Q: What surface of the target does this antibody cover?

A: The target is a DUF309 domain-containing protein from an unclassified Mesorhizobium. The Fv covers a helical face where arginines and lysines lie among hydrophobic side chains, a few polar ones and a glutamate. Every structure and change in binding here comes from calculation, not measurement.

Q: These are the sequences, each numbered sequentially rather than by an antibody scheme.

Target: MTIALAEALGSDVFRWGIDLFNHGYYWEAHEAWEPLWHAAKRSTQHRLFFKGLILLAAAGVKIREGKRVAAVRHATKAAALFRQVVTMPSRLFETALGMTPAALAEYAEAAVTSRVVLPEPKPDQPEPVFDFILAPKFESV

Starting antibody: VH: EVQLVESGGGLVQPGGSLRLSCAASGFTLSIYQMNWVRQAPGKGLEWVSWISSGGGLAYYADSVKGRFTISRDNAKNSLSLQMNSLRDEDTAVYYCARLGVLALEYGIDVWGQGTTVTVSS VL: DIQMTQSPSSVSASVGDRVTITCRASQGIDNELAWYQQKPGKAPKFLIYAASNLQSGVPSRFSGSGSGTDFTLTISSLQPEDFATYYCLQLFYLTYTFGGGTKVEIK

Predicted starting complex, target first:
């Protein structure tokens, strides 16, 4: 089944993946977003974006595991995919992510080029490895 | 339409330096990871270097590490390769090459015509 | 840098022959392998991505297979335009590596 990008970005599944990602549950975010990637089989821009998110989550897993080669591979591929989402309205992504895909590309690349001192983890929570968050704007208004 | 054009090749003595340039047209360079690939006369292809789409990461073949520097200017849609401490074995045709990721078809998909570097006494 | 061992280095074949070319990686590269065709004086042509997927416009007589460390390019029925040198490329690690090439020559 295919769905439009705006429908996917407004979905509970997408927002759940955002919450997981922001709290360091990268494997779970990867799994949450994977059905949205599959639903985009015939939309090139839609597929590129969700594949980028899946790869960014995979980079988070590999950074936490200390696997630099895999982390760099995933993050640089994710950044390249986000930069190819050029025909989509930036407002759509700003609402869904709190940023443009181009900005997300910069954050993804920076995550593997810098030496980031991670914050002390909260009890019973995985330690986040990215120094940014995805901040969707709620459309309840 | 999509095109890569290399320039800056020439004759240079061992120990010398050259800077290669690559001009991209028909596509937005900043979207793509870019590569240099070389081929010595009568020899096979040798990957030289890549630079990430944003320019923050670069990697080099062991044979050129420490001597070559890849860079890009996304505002000018251009790629460069600074080659220092050149050796006879650096003699080759140098290709500017794009890593394609469109539709998840990962591979070097666009090649320039090449520019010839000759390192000779 | 990992090593990519390509064999044979050359093969003499006739039009209509089945030609098989192999690449072996010194370490696992999953399916992140591409195949290229190069004719003298020309830049390489992208044939296959992810070990087995034909690039658009590539004839169906070309096929690729393999994963991990062992990979194969097959030309099922060699045509006159297929006489060229073929290269594999691994794209799995941070530094990339071409195979040494296989020259397919007319017998």
């Amino acid at each position: 089944m295919t769905i439009a990008l705006a429908e996917a970005l407004g979905s509970d599944v997408f927002r759940w993946g955002i919450d997981l990602f922001n709290h360091g549950y990268y494997w779970e975010a990867h799994e949450a977003w994977e059905p949205l990637w599959h639903a985009a089989k015939r939309s090139t821009q839609h597929r590129l974006f969700f594949k980028g998110l899946i790869l960014l989550a995979a980079a988070g897993v590999k950074i936490r595991e200390g696997k630099r080669v895999a982390a760099v591979r995933h993050a640089t591929k994710a950044a390249a995919l986000f930069r190819q989402v050029v025909t989509m309205p930036s407002r759509l992504f700003e609402t869904a992510l709190g940023m443009t895909p181009a900005a997300l590309a910069e954050y993804a690349e920076a995550a593997v080029t810098s030496r980031v001192v991670l914050p002390e983890p909260k009890p019973d929570q995985p330690e986040p490895v990215f120094d940014f968050i995805l901040a969707p704007k709620f459309e309840s208004v | 339409e999509v095109q890569l054009v290399e320039s800056g090749g020439g004759l240079v003595q061992p120990g010398g330096s050259l800077r290669l340039s690559c001009a991209a047209s028909g596509f937005t360079l900043s979207i793509y990871q870019m590569n240099w690939v070389r081929q010595a006369p009568g020899k096979g292809l040798e990957w030289v270097s890549w630079i990430s789409s944003g320019g923050g990461l670069a990697y080099y073949a062991d044979s050129v590490k420490g001597r070559f520097t890849i860079s890009r200017d996304n505002a000018k849609n251009s790629l460069s390769l600074q080659m220092n401490s050149l050796r006879d074995e650096d003699t080759a045709v140098y290709y500017c090459a794009r890593l394609g990721v469109l539709a998840l078809e990962y591979g070097i998909d666009v090649w320039g015509q090449g520019t010839t570097v000759t390192v000779s006494s | 840098d990992i090593q990519m061992t390509q064999s044979p280095s050359s093969v003499s074949a006739s039009v209509g022959d089945r030609v098989t070319i192999t690449c072996r990686a010194s370490q696992g590269i999953d399916n992140e392998l591409a195949w290229y065709q190069q004719k003298p004086g020309k830049a390489p042509k992208f044939l296959i991505y992810a070990a087995s997927n034909l690039q658009s416009g590539v004839p169906s007589r070309f096929s690729g297979s393999g994963s991990g460390t062992d990979f194969t390019l097959t030309i099922s029925s060699l045509q006159p335009e297929d006489f060229a040198t073929y290269y594999c490329l691994q794209l799995f690690y941070l530094t990339y590596t071409f195979g040494g090439g296989t020259k397919v020559e007319i017998k």

What happens with heavy-chain I31→Y and light-chain Y93→D?

A: Predicted binding is improved, and both mutations are kept. In CDR-H1, tyrosine retains the isoleucine's packing against target R83 and Q84 and also reaches T87, although heavy-chain S53 stops packing against target R83. Light-chain position 93 only grazes target V69 either way. The ring's longer reach may explain the gain, but neither mutation is tested alone.

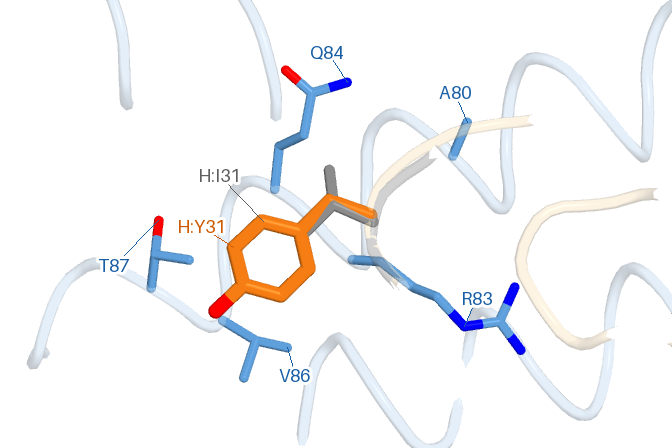
Heavy-chain I31→Y near target R83, Q84 and T87, with the old side chain gray, the new one orange and target residues blue. Only one of the repeated predictions is pictured each time, with dashes for its possible hydrogen bonds; a bond that most other predictions lack is treated as absent in the text.

Q: What about adding heavy-chain W50→Q and L57→Y with light-chain F92→W?

A: The calculation strongly disfavors this design. Beforehand, heavy-chain W50 skims target V72 and T76, heavy-chain L57 rests on target T113, and light-chain F92 holds target R73 through packing and a backbone hydrogen bond. The mutant cannot be placed reliably, so its contacts are unknown.

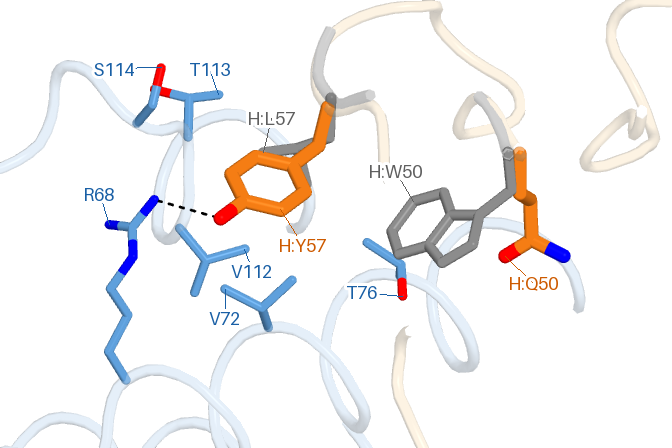
Heavy-chain L57→Y and W50→Q with target V72, T76 and T113.

Q: And heavy-chain S52→N and A103→W with light-chain L94→F?

A: Predicted affinity is far lower. In the best design so far, heavy-chain S52 hydrogen-bonds to target E109, heavy-chain A103 brushes target R47, and light-chain L94 lies against target V69 and V72. All three replacements are larger, so crowding is plausible, but there is no dependable structure to show it.

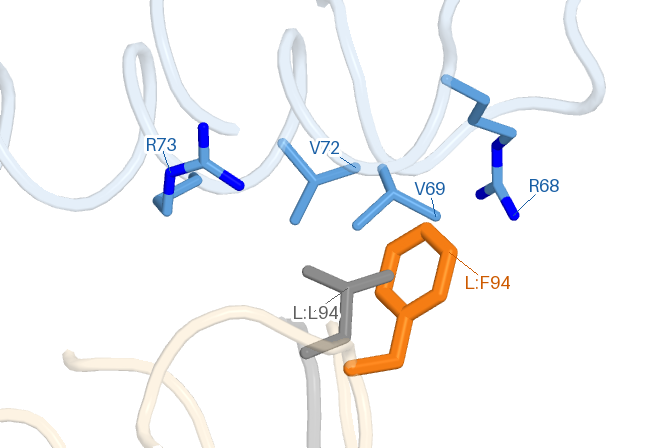
Light-chain L94→F with target R68, V69, V72 and R73.

Q: How do heavy-chain S52→G and Y59→F fare?

A: The predicted effect is strongly negative, and the binding arrangement becomes uncertain. Both CDR-H2 mutations remove a hydroxyl: the serine's bonds to target E109, the tyrosine's to target R68. Losing these hydrogen bonds could be costly, though their shares cannot be separated.

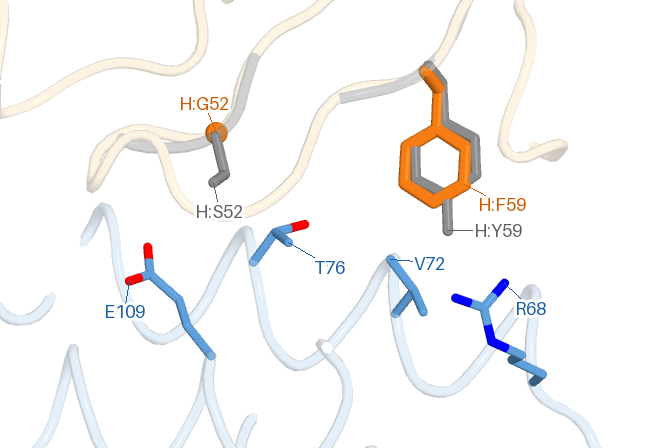
Heavy-chain Y59→F and S52→G with target R68 and E109.

Q: What if heavy-chain L57→Y is paired with light-chain L94→F?

A: Predicted binding is greatly reduced, with no trustworthy model of the complex. The heavy-chain leucine normally meets target T113, and the light-chain one target V69 and V72. Aromatic rings may fit these spots less well than branched aliphatic side chains, but either mutation could account for the loss.

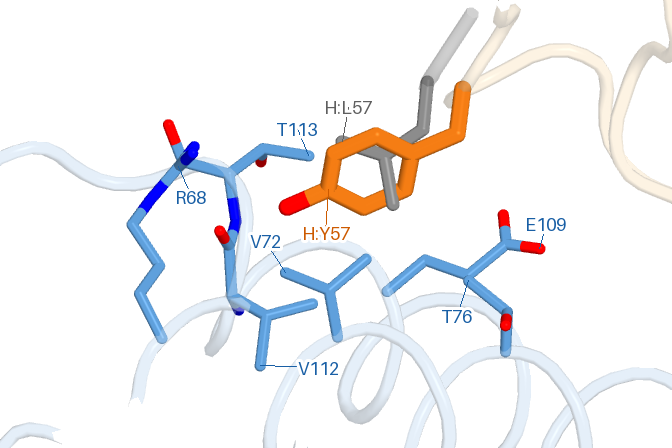
Heavy-chain L57→Y with target V112 and T113.

Q: What comes of heavy-chain S53→A and G54→S with light-chain F92→Y?

A: This design is favored by the calculation, and all three mutations carry forward. Heavy-chain A53 trades the serine's hydrogen bonds to target R83 and E109 for packing against R83. Heavy-chain S54 keeps the backbone bond to target E109 and adds one from its hydroxyl, a good partner for a carboxylate. That may help, although no mutation is isolated. Light-chain Y92 holds target R73 as before, while heavy-chain Y31 loses its packing against target Q84.

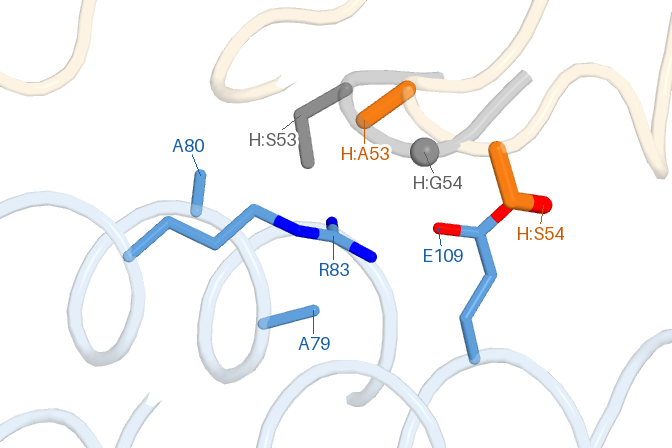
Heavy-chain S53→A and G54→S with target R83 and E109.

Q: What do heavy-chain Y106→E and light-chain Y92→E do?

A: They make predicted affinity much lower. The heavy-chain tyrosine lies against target K77 and the light-chain one against target R73. Glutamates would complement those charges, yet no convincing complex emerges. Opposite charge may be a poor substitute for a ring lying along a long basic side chain.

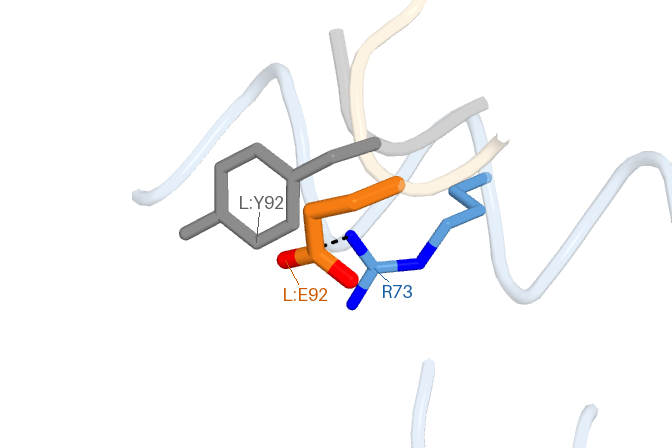
Light-chain Y92→E with target R73.

Q: And heavy-chain G55→Y with V101→Y?

A: The pair is heavily disfavored by the calculation. Heavy-chain G55 has only glancing contact with target E109, while heavy-chain V101, in CDR-H3, nestles against target A80 and L81. There may be too little room for tyrosine at either site, but the mutant's placement is too uncertain to tell.

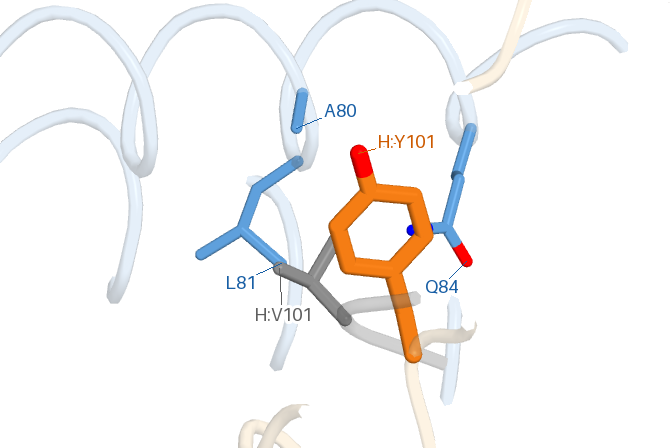
Heavy-chain V101→Y with target A80, L81 and Q84.

Q: How about heavy-chain A53→R and G56→V?

A: Predicted binding is sharply reduced. The alanine sits against target R83, and the glycine just reaches target E109 and T113. Arginine could repel target R83, and valine could strain the loop, but without a reliable structure both ideas remain guesses.

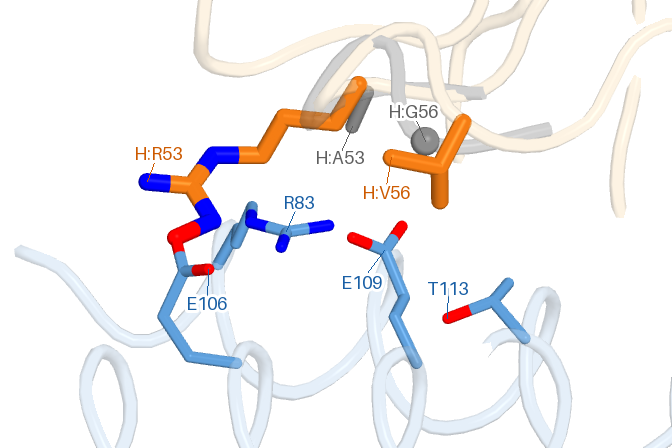
Heavy-chain A53→R and G56→V with target R83, E109 and T113.

Q: What follows from heavy-chain S30→Q, S54→A and L57→Y?

A: The predicted effect is large and negative, and the new contacts cannot be established. Heavy-chain S30 hardly meets target R83. The other mutations remove a hydroxyl bonded to target E109 and replace the leucine on target T113. Heavy-chain L57→Y recurs in disfavored designs, but always in company.

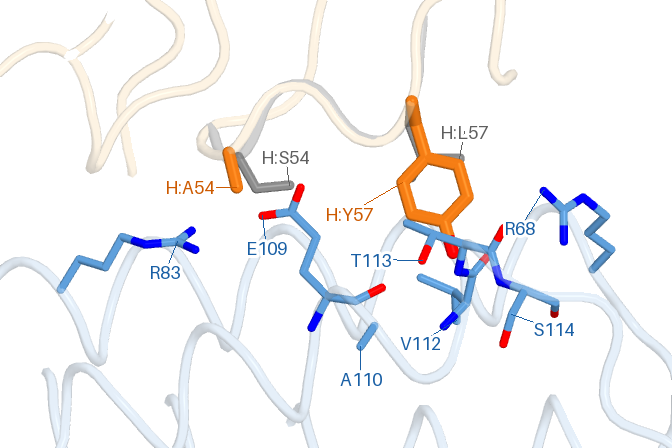
Heavy-chain L57→Y and S54→A laid onto the earlier design's pose, with target E109 and T113.

Q: And heavy-chain Y31→F with S52→D?

A: Predicted affinity is again far lower, with no well-defined complex. Before mutation, the tyrosine leans on target R83 and the serine hydrogen-bonds to target E109. Aspartate would put a negative charge beside that glutamate, a plausible penalty, although the tyrosine's lost hydroxyl could also matter.

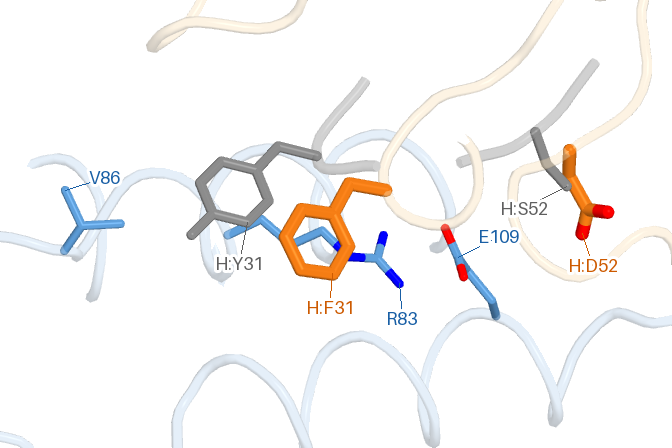
Heavy-chain Y31→F and S52→D with target R83, V86 and E109.

Q: What about heavy-chain L104→V and Y106→F?

A: Predicted affinity is higher, making this the best design so far. In CDR-H3, leucine's contacts with target K51 and L81 give way to valine's with R47, L48 and K51. Phenylalanine keeps the packing against target K77 and adds A80 and L81, nonpolar residues that may suit a ring without a hydroxyl. Elsewhere, heavy-chain Y59 gains packing against target V72, and heavy-chain Y31 loses it against target R83. Together, the mutations seem to fit the hydrophobic surface better.

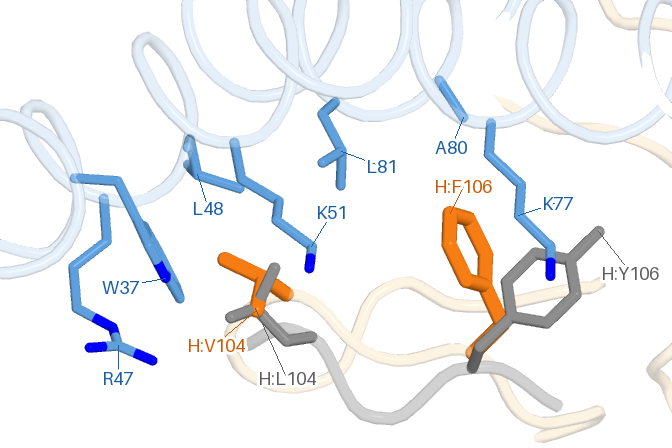
Heavy-chain L104→V and Y106→F with target R47, L48, K51, K77, A80 and L81.

Q: What happens with heavy-chain S52→K and G55→K plus light-chain E32→Q?

A: The calculation strongly disfavors them and gives no clear placement. Lysines near target E109 might look attractive, but they are bulky, and one replaces the serine already bonded to it. In CDR-L1, glutamine removes the charge behind salt bridges to target R73 and K77. Any of these changes could contribute.

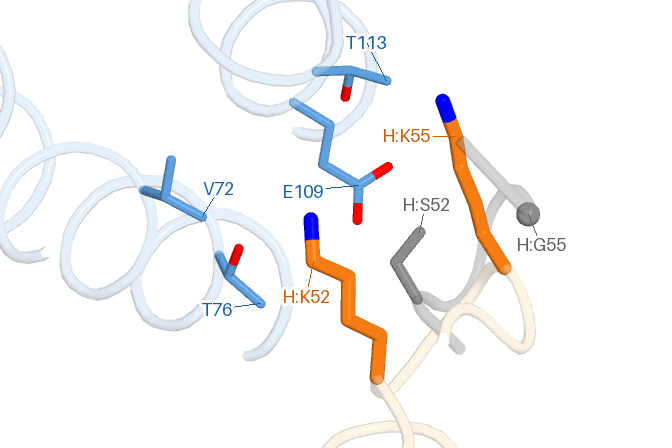
Heavy-chain S52→K and G55→K with target E109 and T113.

Q: And heavy-chain S54→G and F106→D with light-chain Y92→F?

A: Predicted binding is greatly reduced. Heavy-chain D106 stays against target K77 and forms a salt bridge with it, but gives up A80 and L81. Heavy-chain G54 bonds to target E109 through its backbone instead of a hydroxyl, and light-chain F92 preserves the contacts with target R73. Heavy-chain A53, Y59 and V101 lose some packing, while heavy-chain Y31 gains contacts with target R83 and Q84. The new interactions apparently do not repay the losses.

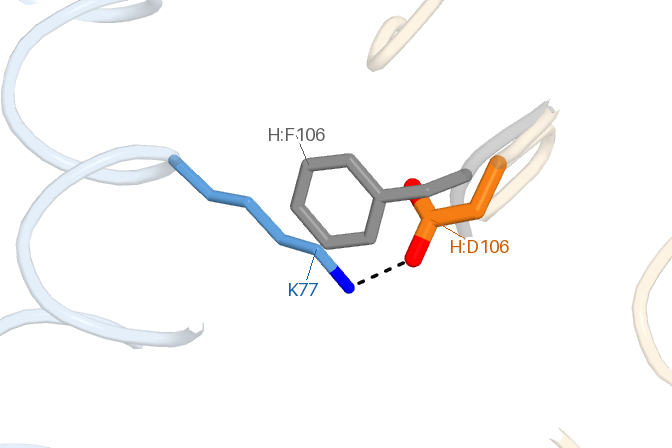
Heavy-chain F106→D with target K77, the old binder laid onto the new pose.

Q: How do heavy-chain A103→V and light-chain E32→R fare?

A: Their predicted effect is strongly negative. Heavy-chain position 103 merely goes from grazing target L48 to grazing R47. Light-chain R32, however, replaces the salt bridges to target R73 and K77 with a positive charge close to both. The antibody shifts, and heavy-chain Y59 loses its packing against target V72. Repulsion is the likeliest explanation, though it is not tested separately.

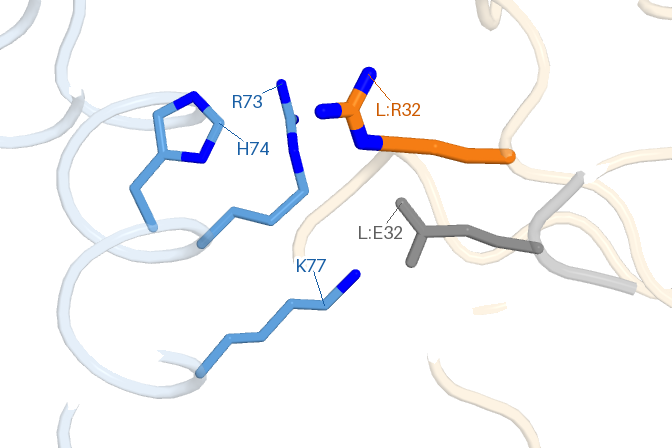
Light-chain E32→R with target R73, H74 and K77.

Q: What about heavy-chain F106→Y with light-chain L94→H?

A: Predicted affinity is much lower. The restored tyrosine keeps target K77 but loses A80 and L81. Histidine still meets target V69 and V72, exchanging R73 for R68. Heavy-chain Y59 and V104 lose packing against target V72 and R47, respectively, and heavy-chain V101 rearranges its contacts. Both mutations bring polar groups to hydrophobic spots, which may be the cost.

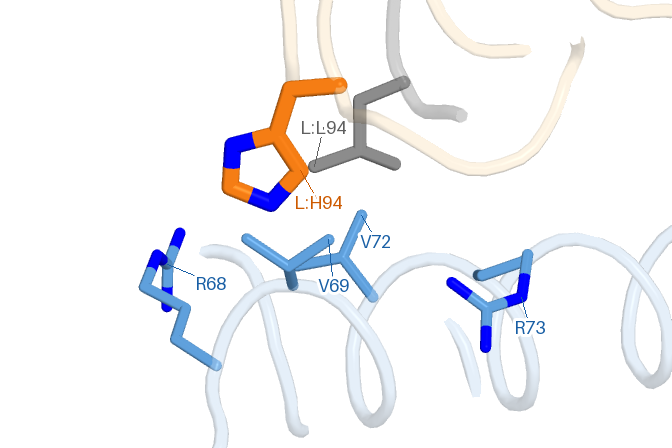
Light-chain L94→H with target R68, V69, V72 and R73.

Q: And heavy-chain Y31→I, A53→S and V101→N?

A: This design is strongly disfavored by the calculation. Heavy-chain position 31 switches from target V86 and T87 to R83, and heavy-chain S53 adds a hydrogen bond to that arginine. Heavy-chain N101 gains a hydrogen bond to target Q84 but loses L81, which heavy-chain V104 picks up. The added polar contacts seem not to compensate for the altered packing.

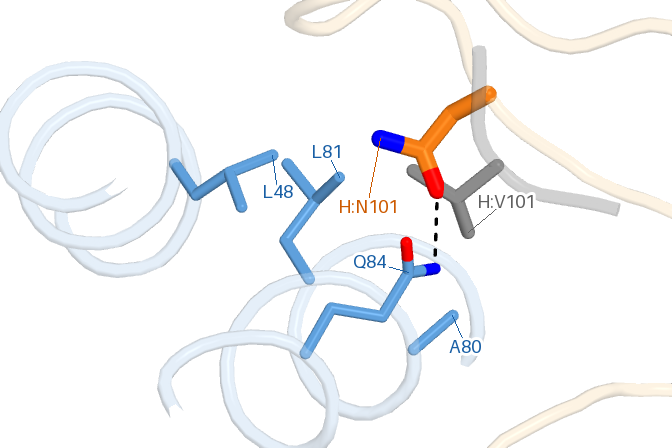
Heavy-chain V101→N with target A80, L81 and Q84.

Q: Which design is best overall?

A: It combines heavy-chain I31→Y, S53→A, G54→S, L104→V and Y106→F with light-chain F92→Y and Y93→D. Its predicted binding is greatly improved over the start, and its interface is modelled with confidence.

Its sequence is: VH: EVQLVESGGGLVQPGGSLRLSCAASGFTLSYYQMNWVRQAPGKGLEWVSWISASGGLAYYADSVKGRFTISRDNAKNSLSLQMNSLRDEDTAVYYCARLGVLAVEFGIDVWGQGTTVTVSS VL: DIQMTQSPSSVSASVGDRVTITCRASQGIDNELAWYQQKPGKAPKFLIYAASNLQSGVPSRFSGSGSGTDFTLTISSLQPEDFATYYCLQLYDLTYTFGGGTKVEIK

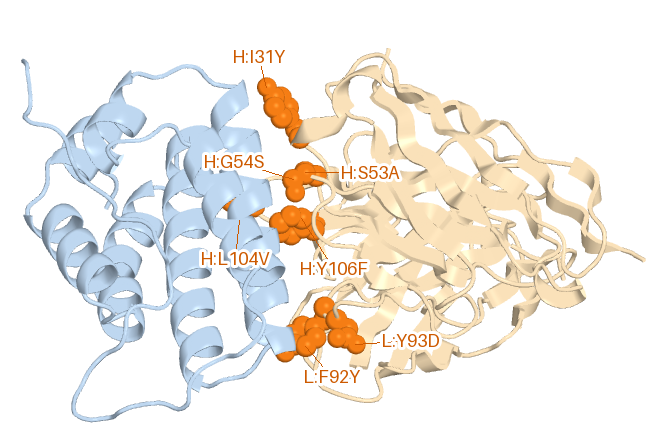
The whole final complex, with the target pale blue, the antibody pale orange and side chains that differ from the start as orange spheres.

Q: What does this target want from a binder?

A: The mutations come in groups, so preferences at single positions are inferences. The predictions favor a nonpolar CDR-H3: heavy-chain V101 on target L81 and Q84, heavy-chain V104 on target R47, L48 and K51, and heavy-chain F106 across target K77, A80 and L81. In CDR-H2 they favor small residues, with heavy-chain S52 and S54 bonding to target E109 and heavy-chain A53 against target R83.

Around target R73, they favor acidic light-chain E32, which also pairs with target K77, an aromatic ring at light-chain 92, and light-chain L94 reaching target V69 and V72. Heavy-chain Y31 on target V86 and T87, heavy-chain L57 on target T113 and heavy-chain Y59 on target V72 complete the packing.

The predictions disfavor designs that enlarge the small CDR-H2 residues, put rings in place of heavy-chain L57 or light-chain L94, neutralize or reverse light-chain E32, or trade CDR-H3 packing for polar groups, even when a new salt bridge or hydrogen bond forms.